# Fitting an antibody Fv to a Heliomicrobium carrier domain

A serine at the start of a helix, just after an aspartate, is the landmark of this site on a carrier domain-containing protein from Heliomicrobium. The binder is an antibody Fv. All structures and effects on binding here are computed, not measured.

Target: MQVERDRIVALIMDVLADVVEDEALPEGFPPKTDWNEQIKIFGRDGLLDSVGLVTLIVDVEQQVEEQTGRSIVLADERAMSQKQSPFQTIGTLADYVMTLF

Starting Fv: VH: EVQLQESGPSLVKPSQTLSLTCSVTGDSASRLGWSWIRKFPGNKLEYMGYILYNGFAFYHPSLKSRISITRDTSKNQHYLQLSSVTTEDTATYYCANLSLSYWGEGTLVTVSA VL: DIVLTQSPATLSVTPGDSVSLSCRASQSIGKYLHWYQQKSHESPRLLIKYAKTLQSGIPSRFSGSGSGTDFTLSINSVETEDFGMYFCQQTDDWFATFGGGTKLEIK

Structure prediction before any mutation:
Amino acid sequence: MQVERDRIVALIMDVLADVVEDEALPEGFPPKTDWNEQIKIFGRDGLLDSVGLVTLIVDVEQQVEEQTGRSIVLADERAMSQKQSPFQTIGTLADYVMTLF
Amino acid sequence: EVQLQESGPSLVKPSQTLSLTCSVTGDSASRLGWSWIRKFPGNKLEYMGYILYNGFAFYHPSLKSRISITRDTSKNQHYLQLSSVTTEDTATYYCANLSLSYWGEGTLVTVSA
Amino acid sequence: DIVLTQSPATLSVTPGDSVSLSCRASQSIGKYLHWYQQKSHESPRLLIKYAKTLQSGIPSRFSGSGSGTDFTLSINSVETEDFGMYFCQQTDDWFATFGGGTKLEIK
Repeated sequence: MQVERDRIVALIMDVLADVVEDEALPEGFPPKTDWNEQIKIFGRDGLLDSVGLVTLIVDVEQQVEEQTGRSIVLADERAMSQKQSPFQTIGTLADYVMTLF
Repeated sequence: EVQLQESGPSLVKPSQTLSLTCSVTGDSASRLGWSWIRKFPGNKLEYMGYILYNGFAFYHPSLKSRISITRDTSKNQHYLQLSSVTTEDTATYYCANLSLSYWGEGTLVTVSA
Repeated sequence: DIVLTQSPATLSVTPGDSVSLSCRASQSIGKYLHWYQQKSHESPRLLIKYAKTLQSGIPSRFSGSGSGTDFTLSINSVETEDFGMYFCQQTDDWFATFGGGTKLEIK
């Protein structure tokens, strides 16, 4: 089954929305209806702390497997040893996921 | 709903390896990972590292050359090893869940000749 | 590393007083500051998550405020069971760091 990047972007956006569902968004942060792939996840001005990011990662791995049948690992030494690299935005995370197919 | 308990020797000689076990009981939403923290004399807390749900361990850079965190999921245990200890490693060692909302009771480890 | 500086180091109060404990971060950490209480011979107990969210089972006399670099733990009408150490802790980075603590003493 082919996996398109836009589908991965949408998947990540849905999971992120669920992770922060019960939280007030930071002042000035776009409402969920305006989110796009430039939304910052982790790092400077990001929406999540380290624990929230691990929660997102687990849920994204699970949803990718459920929707595509592909098992991926996002929490590995390469990704986790770099602050902000693949986890900076929805878009950078989607790009990273696409490299694992 | 999670209970954590540290175990291991309370006295370790300099240059030896400090080895501790954390035993986890109860059901927990904190299955994301497990942490090791230590408290020095004088009340300074240091976050040492953590092991995630997938078995990958991550270590604070100040300890990276000497620390190992591993697990045995069949026993619900995770382990801390700290090599080449000195008297400066004397501390109370805690295990905790990743978010640090559940802590073990702590175990004092003294490094002395 | 993100450095958390707590002040004062020691605070002596009479039961019934209201107090504020300060934690300052070396860089902005948004809301990702947490408060712990540790009494003698006990493990730390989480009081406040995300600067302001009171944890289940923690008395309402405890409250948190602040964001960015400056954070405050407030205790309204201190009770005798409140004395002990108070630590702040951040999760904006991969590795948590802790403040040096404030000792709350009953006068």

Numbering runs sequentially along each chain. Binder residues carry VH or VL, and the others belong to the target. Initially, VL T91 hydrogen-bonds to the serine, S50, and its neighbor D49, while VH leucines gather around V54 on the helix. Each mutant is compared with the baseline, the best design so far.

## The loop before the helix

What does removing a hydroxyl with VL Y32F do?

It is predicted to strengthen binding and becomes the baseline. This CDR-L1 ring still lies against L48 and D49 but gives up a hydrogen bond to the L47 backbone. Meanwhile VL Y50 gains contact with D49, including a hydrogen bond, which may be the more valuable one.

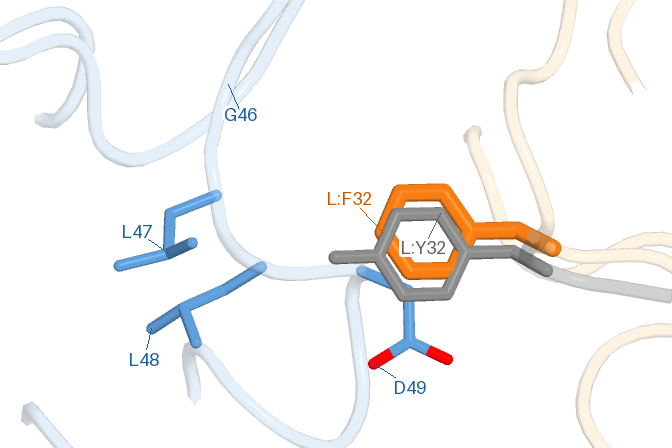
VL Y32F beside L47, L48 and D49, with the old side chain gray, the new one orange and target residues blue. Dashes in these pictures mark polar contacts in a single prediction; a bond that most other predictions lack is treated as absent in the text.

How does VL F32R fare?

The calculation disfavors it. Arginine hydrogen-bonds to the G46 and L48 backbones, but packing against L48 disappears, as does the salt bridge from VL K31 to E23. Backbone bonds seem a poor substitute for the ring.

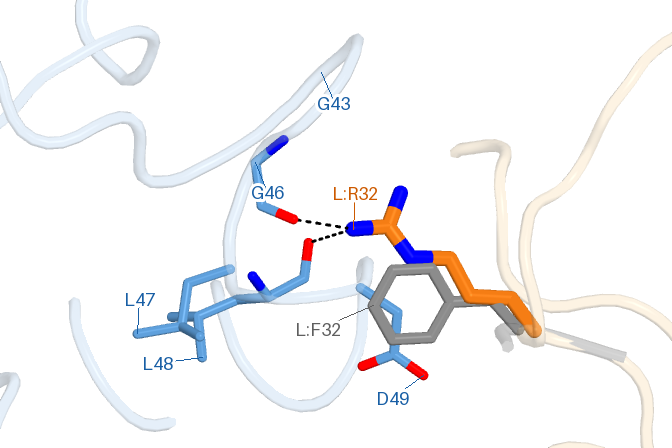
VL F32R near G46, L48 and D49.

And VL F32P?

Proline is predicted to be harmful. It makes no lasting target contact, and both the E23 salt bridge and a hydrogen bond from VL T91 to S50 are lost. The phenylalanine, which stays, may also help position its neighbors.

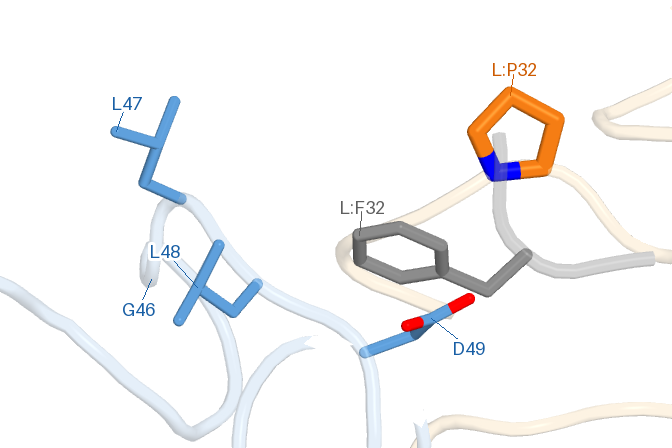
VL F32P with G46 through D49.

## The helix and its flanking loops

What follows from VH Y53W + VL F32Y + VL D93S?

Binding is predicted to weaken greatly. In CDR-H2, tryptophan keeps contact with V58 but loses the hydrogen bond to E61. The restored VL tyrosine bonds to the backbone of G46 through L48, while VL Y50 loses its bond to D49. In CDR-L3, VL S93 retains the backbone bond to S50. Either aromatic change could be costly, and the earlier comparison already argues against VL Y32.

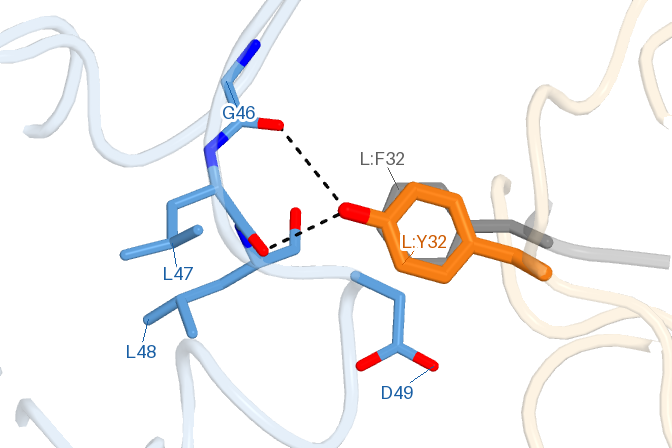
VL F32Y alongside G46 through D49.

How is VH L52D received?

It is disfavored by the calculation. This CDR-H2 leucine rests against V54, whereas aspartate only grazes A75, and VH N54 loses its bond to the A75 backbone. A charge probably suits this nonpolar surface poorly.

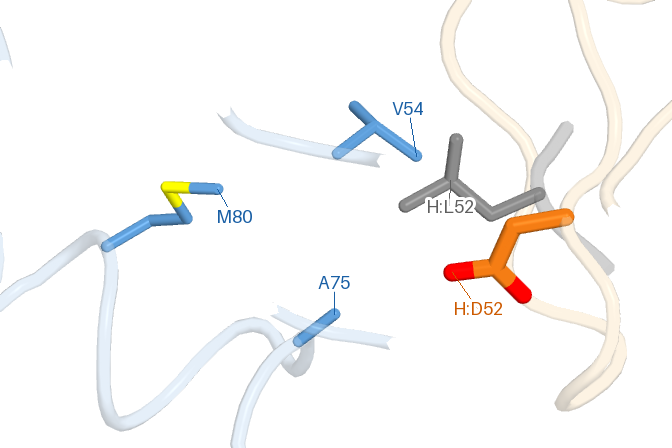
VH L52D among V54, A75 and M80.

What is the net effect of VH L32F + VH Y50A + VL Y50R?

The set is predicted to be harmless but no improvement, so the baseline stands. In CDR-H1, VH F32 reaches T55 as well as V54, while VH A50 drops a faint contact with M80. In CDR-L2, VL R50 trades D49 for a salt bridge to E23. Gains and losses may cancel.

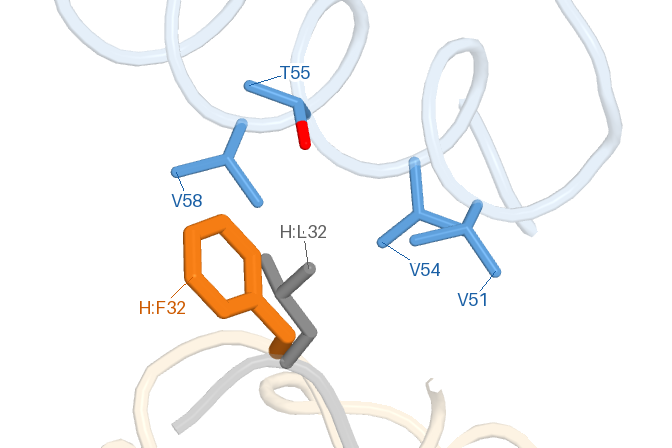
VH L32F facing V54, T55 and V58.

What about VH Y53F + VH F56Y + VL F32L?

The calculation strongly disfavors this mutant. It yields no reliable bound arrangement, so new contacts cannot explain the result. The changes remove the hydroxyl that bonds to E61, add one to the ring against V73, A75 and D76, and replace the ring against L48. None can be blamed alone.

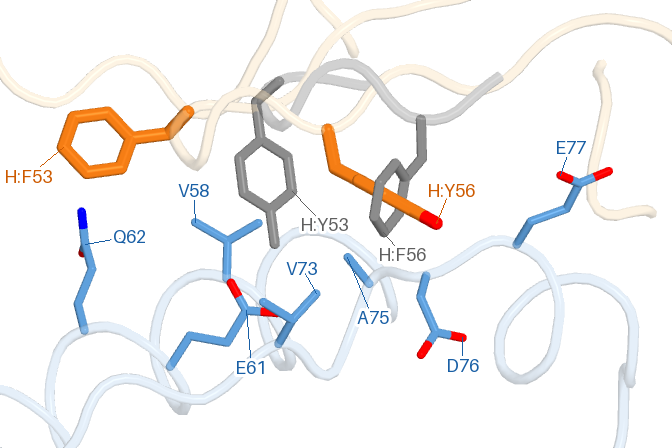
VH Y53F + VH F56Y near V58, E61, A75 and D76.

## The start of the helix

What happens with VH L98F in CDR-H3?

It is predicted to be helpful and is carried forward. Leucine meets only V54, whereas phenylalanine spans S50, V51 and V54, and VL W94 now reaches V54 too. The broader side chain plausibly fills space over the helix's first turn.

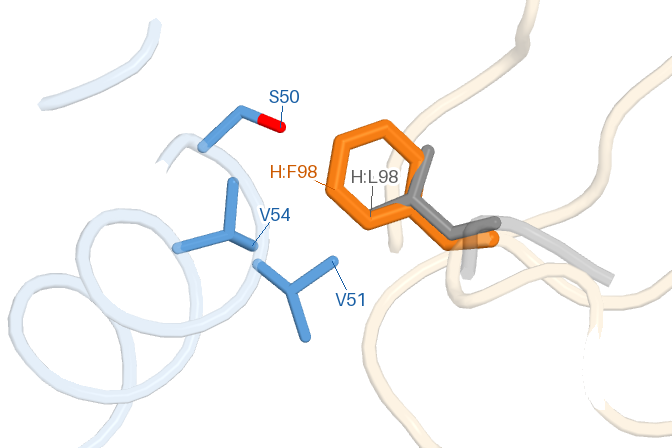
VH L98F with S50, V51 and V54.

How does VH F58Y + VH S99L + VL Y50K compare?

It is predicted to weaken binding. VH Y58 still meets M80, and VH L99 still meets V51. VL K50 leaves D49 for a salt bridge with E23, and VL W94 slips off S50. Losing the D49 bond may matter, although the mutant containing VL R50 absorbs a similar trade.

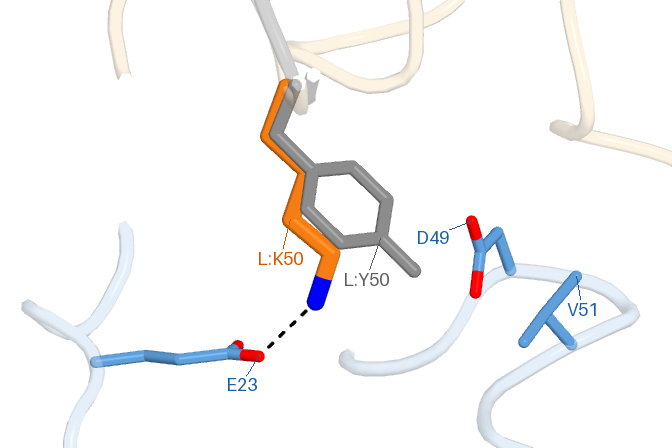
VL Y50K with E23, D49 and V51.

What does shrinking a CDR-L3 side chain with VL W94I do?

The predicted effect is neutral, and tryptophan stays. Isoleucine keeps S50 and M80 but gives up F42, L53 and V54, while VH L32 picks up T55. The tryptophan's wide reach apparently overstates its importance.

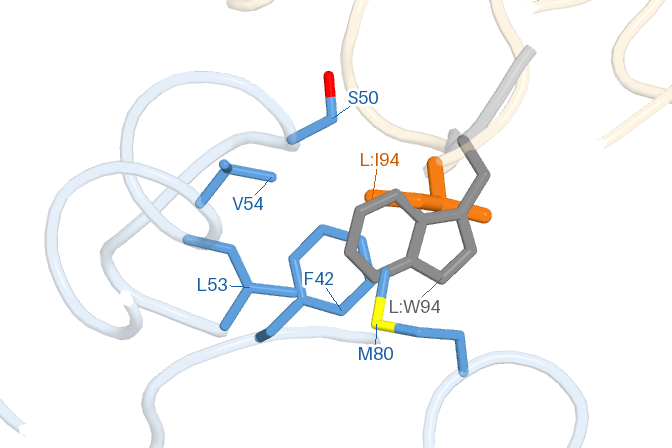
VL W94I amid F42, S50, L53 and M80.

Where does VH L52D + VH F98L + VL T91I land?

It is predicted to be very harmful. No trustworthy pose emerges, leaving only the old contacts as a guide. Isoleucine lacks the hydroxyl that VL T91 offers D49, but both VH changes install residues already disfavored beside V54, so the threonine's own worth is unresolved.

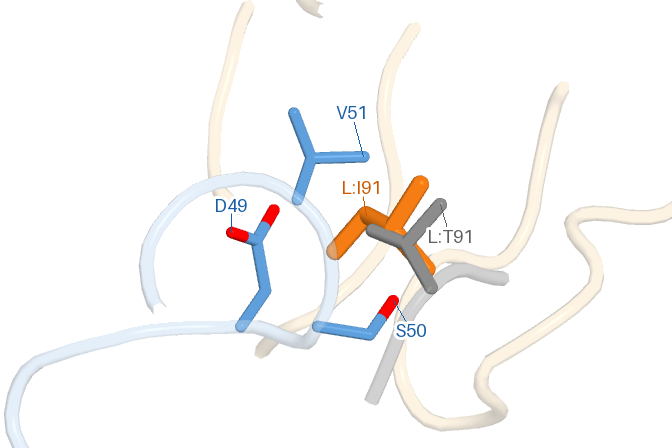
VL T91I next to D49, S50 and V51.

## The helix face and the rim

What comes of VH L32Y?

The calculation disfavors it. Tyrosine lies against T55 and V58 instead of V54, and VH Y53 and VL W94 also lose V54. Contacts gained elsewhere seem not to repay the looser hold on this valine.

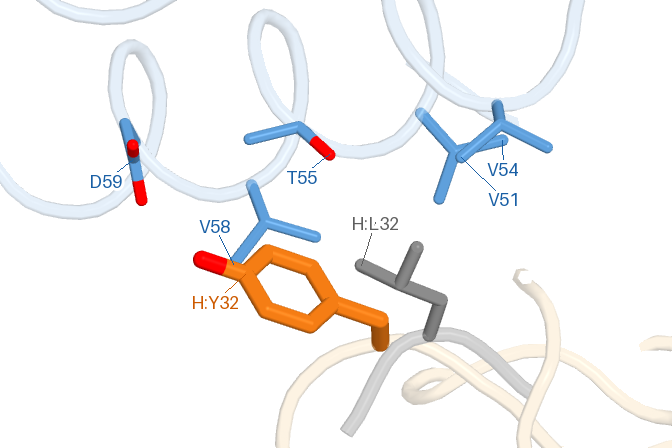
VH L32Y beside V54, T55 and V58.

How does VH L32V + VH L52I + VL D92R perform?

Weaker binding is predicted. VH V32 keeps V54, but VH I52 only brushes it, and VH N54 loses its A75 bond. In CDR-L3, arginine replaces a marginal contact with hydrogen bonds to the G43, G46 and L48 backbones. These may fail to offset the poorer VH fit.

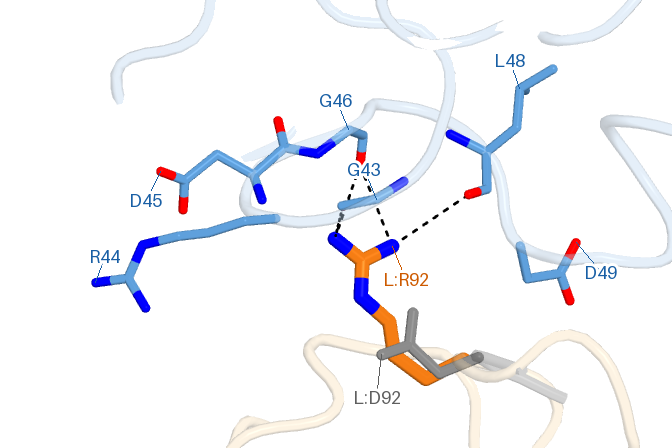
VL D92R along G43, G46, L48 and D49.

Does VH A29N make a difference?

The calculation is essentially indifferent, and the change is not kept. Neither residue at this CDR-H1 position holds a steady target contact, though VH F56 regains A75.

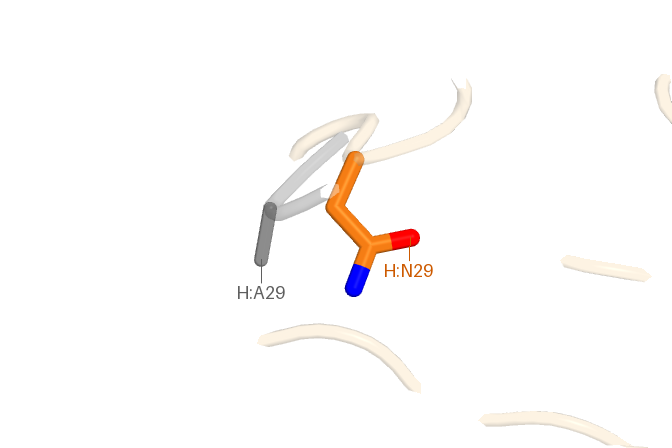
VH A29N, with no target residue near enough to draw.

What results from VH F58L + VL D92A + VL F95Y?

The calculation favors the combination, which becomes the baseline. VH L58 lets go of M80, VL A92 remains marginal near F42 and D49, and VL position 95 stays out of steady contact. Around them, VH F56 gains E77 and M80, VL W94 exchanges S50 for S85, and VL D93 loses its bond to S50. The benefit may be indirect, and no single change can claim it.

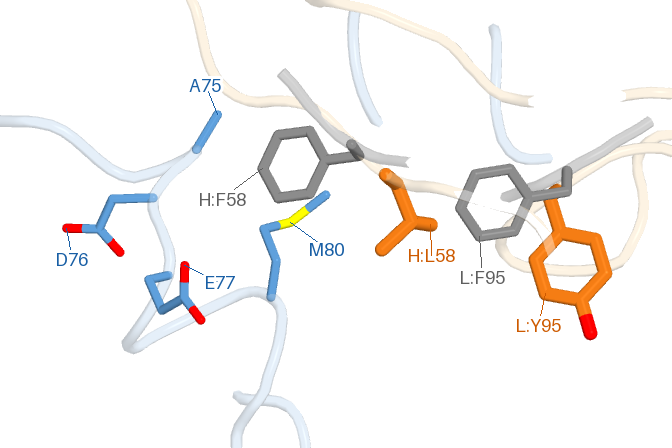
VH F58L + VL F95Y with A75, D76, E77 and M80.

## The whole interface

This last mutant is the best overall and is predicted to bind far better than the start. It carries VH F58L + VH L98F + VL Y32F + VL D92A + VL F95Y.

Final Fv: VH: EVQLQESGPSLVKPSQTLSLTCSVTGDSASRLGWSWIRKFPGNKLEYMGYILYNGFALYHPSLKSRISITRDTSKNQHYLQLSSVTTEDTATYYCANFSLSYWGEGTLVTVSA VL: DIVLTQSPATLSVTPGDSVSLSCRASQSIGKFLHWYQQKSHESPRLLIKYAKTLQSGIPSRFSGSGSGTDFTLSINSVETEDFGMYFCQQTADWYATFGGGTKLEIK

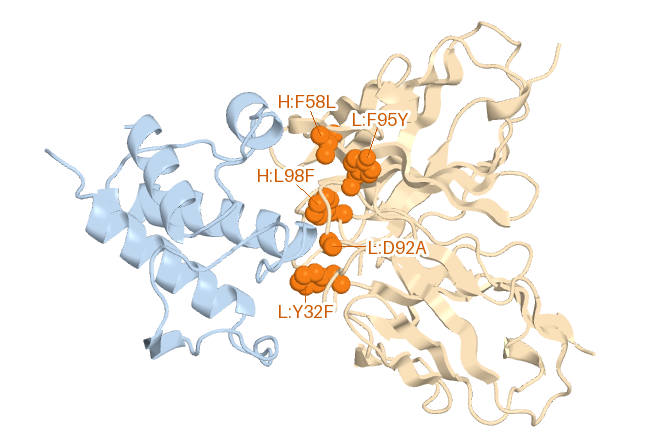
The final complex, with the target pale blue, the binder pale orange and side chains that differ from the start as orange spheres.

The predictions favor nonpolar cover for the helix around V54, with phenylalanine at VH 98 and leucines at VH 32 and VH 52. Beside L48 and D49 they favor phenylalanine at VL 32, with the hydroxyls of VL Y50 and VL T91 bonding to D49. The best model also keeps VH Y53 bonded to E61, VH N54 to the A75 backbone and VL K31 paired with E23, while the ring of VH F56 covers A75 through E77 and M80. Of these partners, VL Y50, VL T91 and the last four are never changed alone, so their individual worth is uncertain. VL 94 tolerates a smaller hydrophobic side chain.

The predictions argue against aspartate at VH 52, tyrosine at VH 32, and arginine, proline or tyrosine at VL 32. Extra hydrogen bonds to the backbone of the loop before D49 do not appear worth any sacrifice of packing.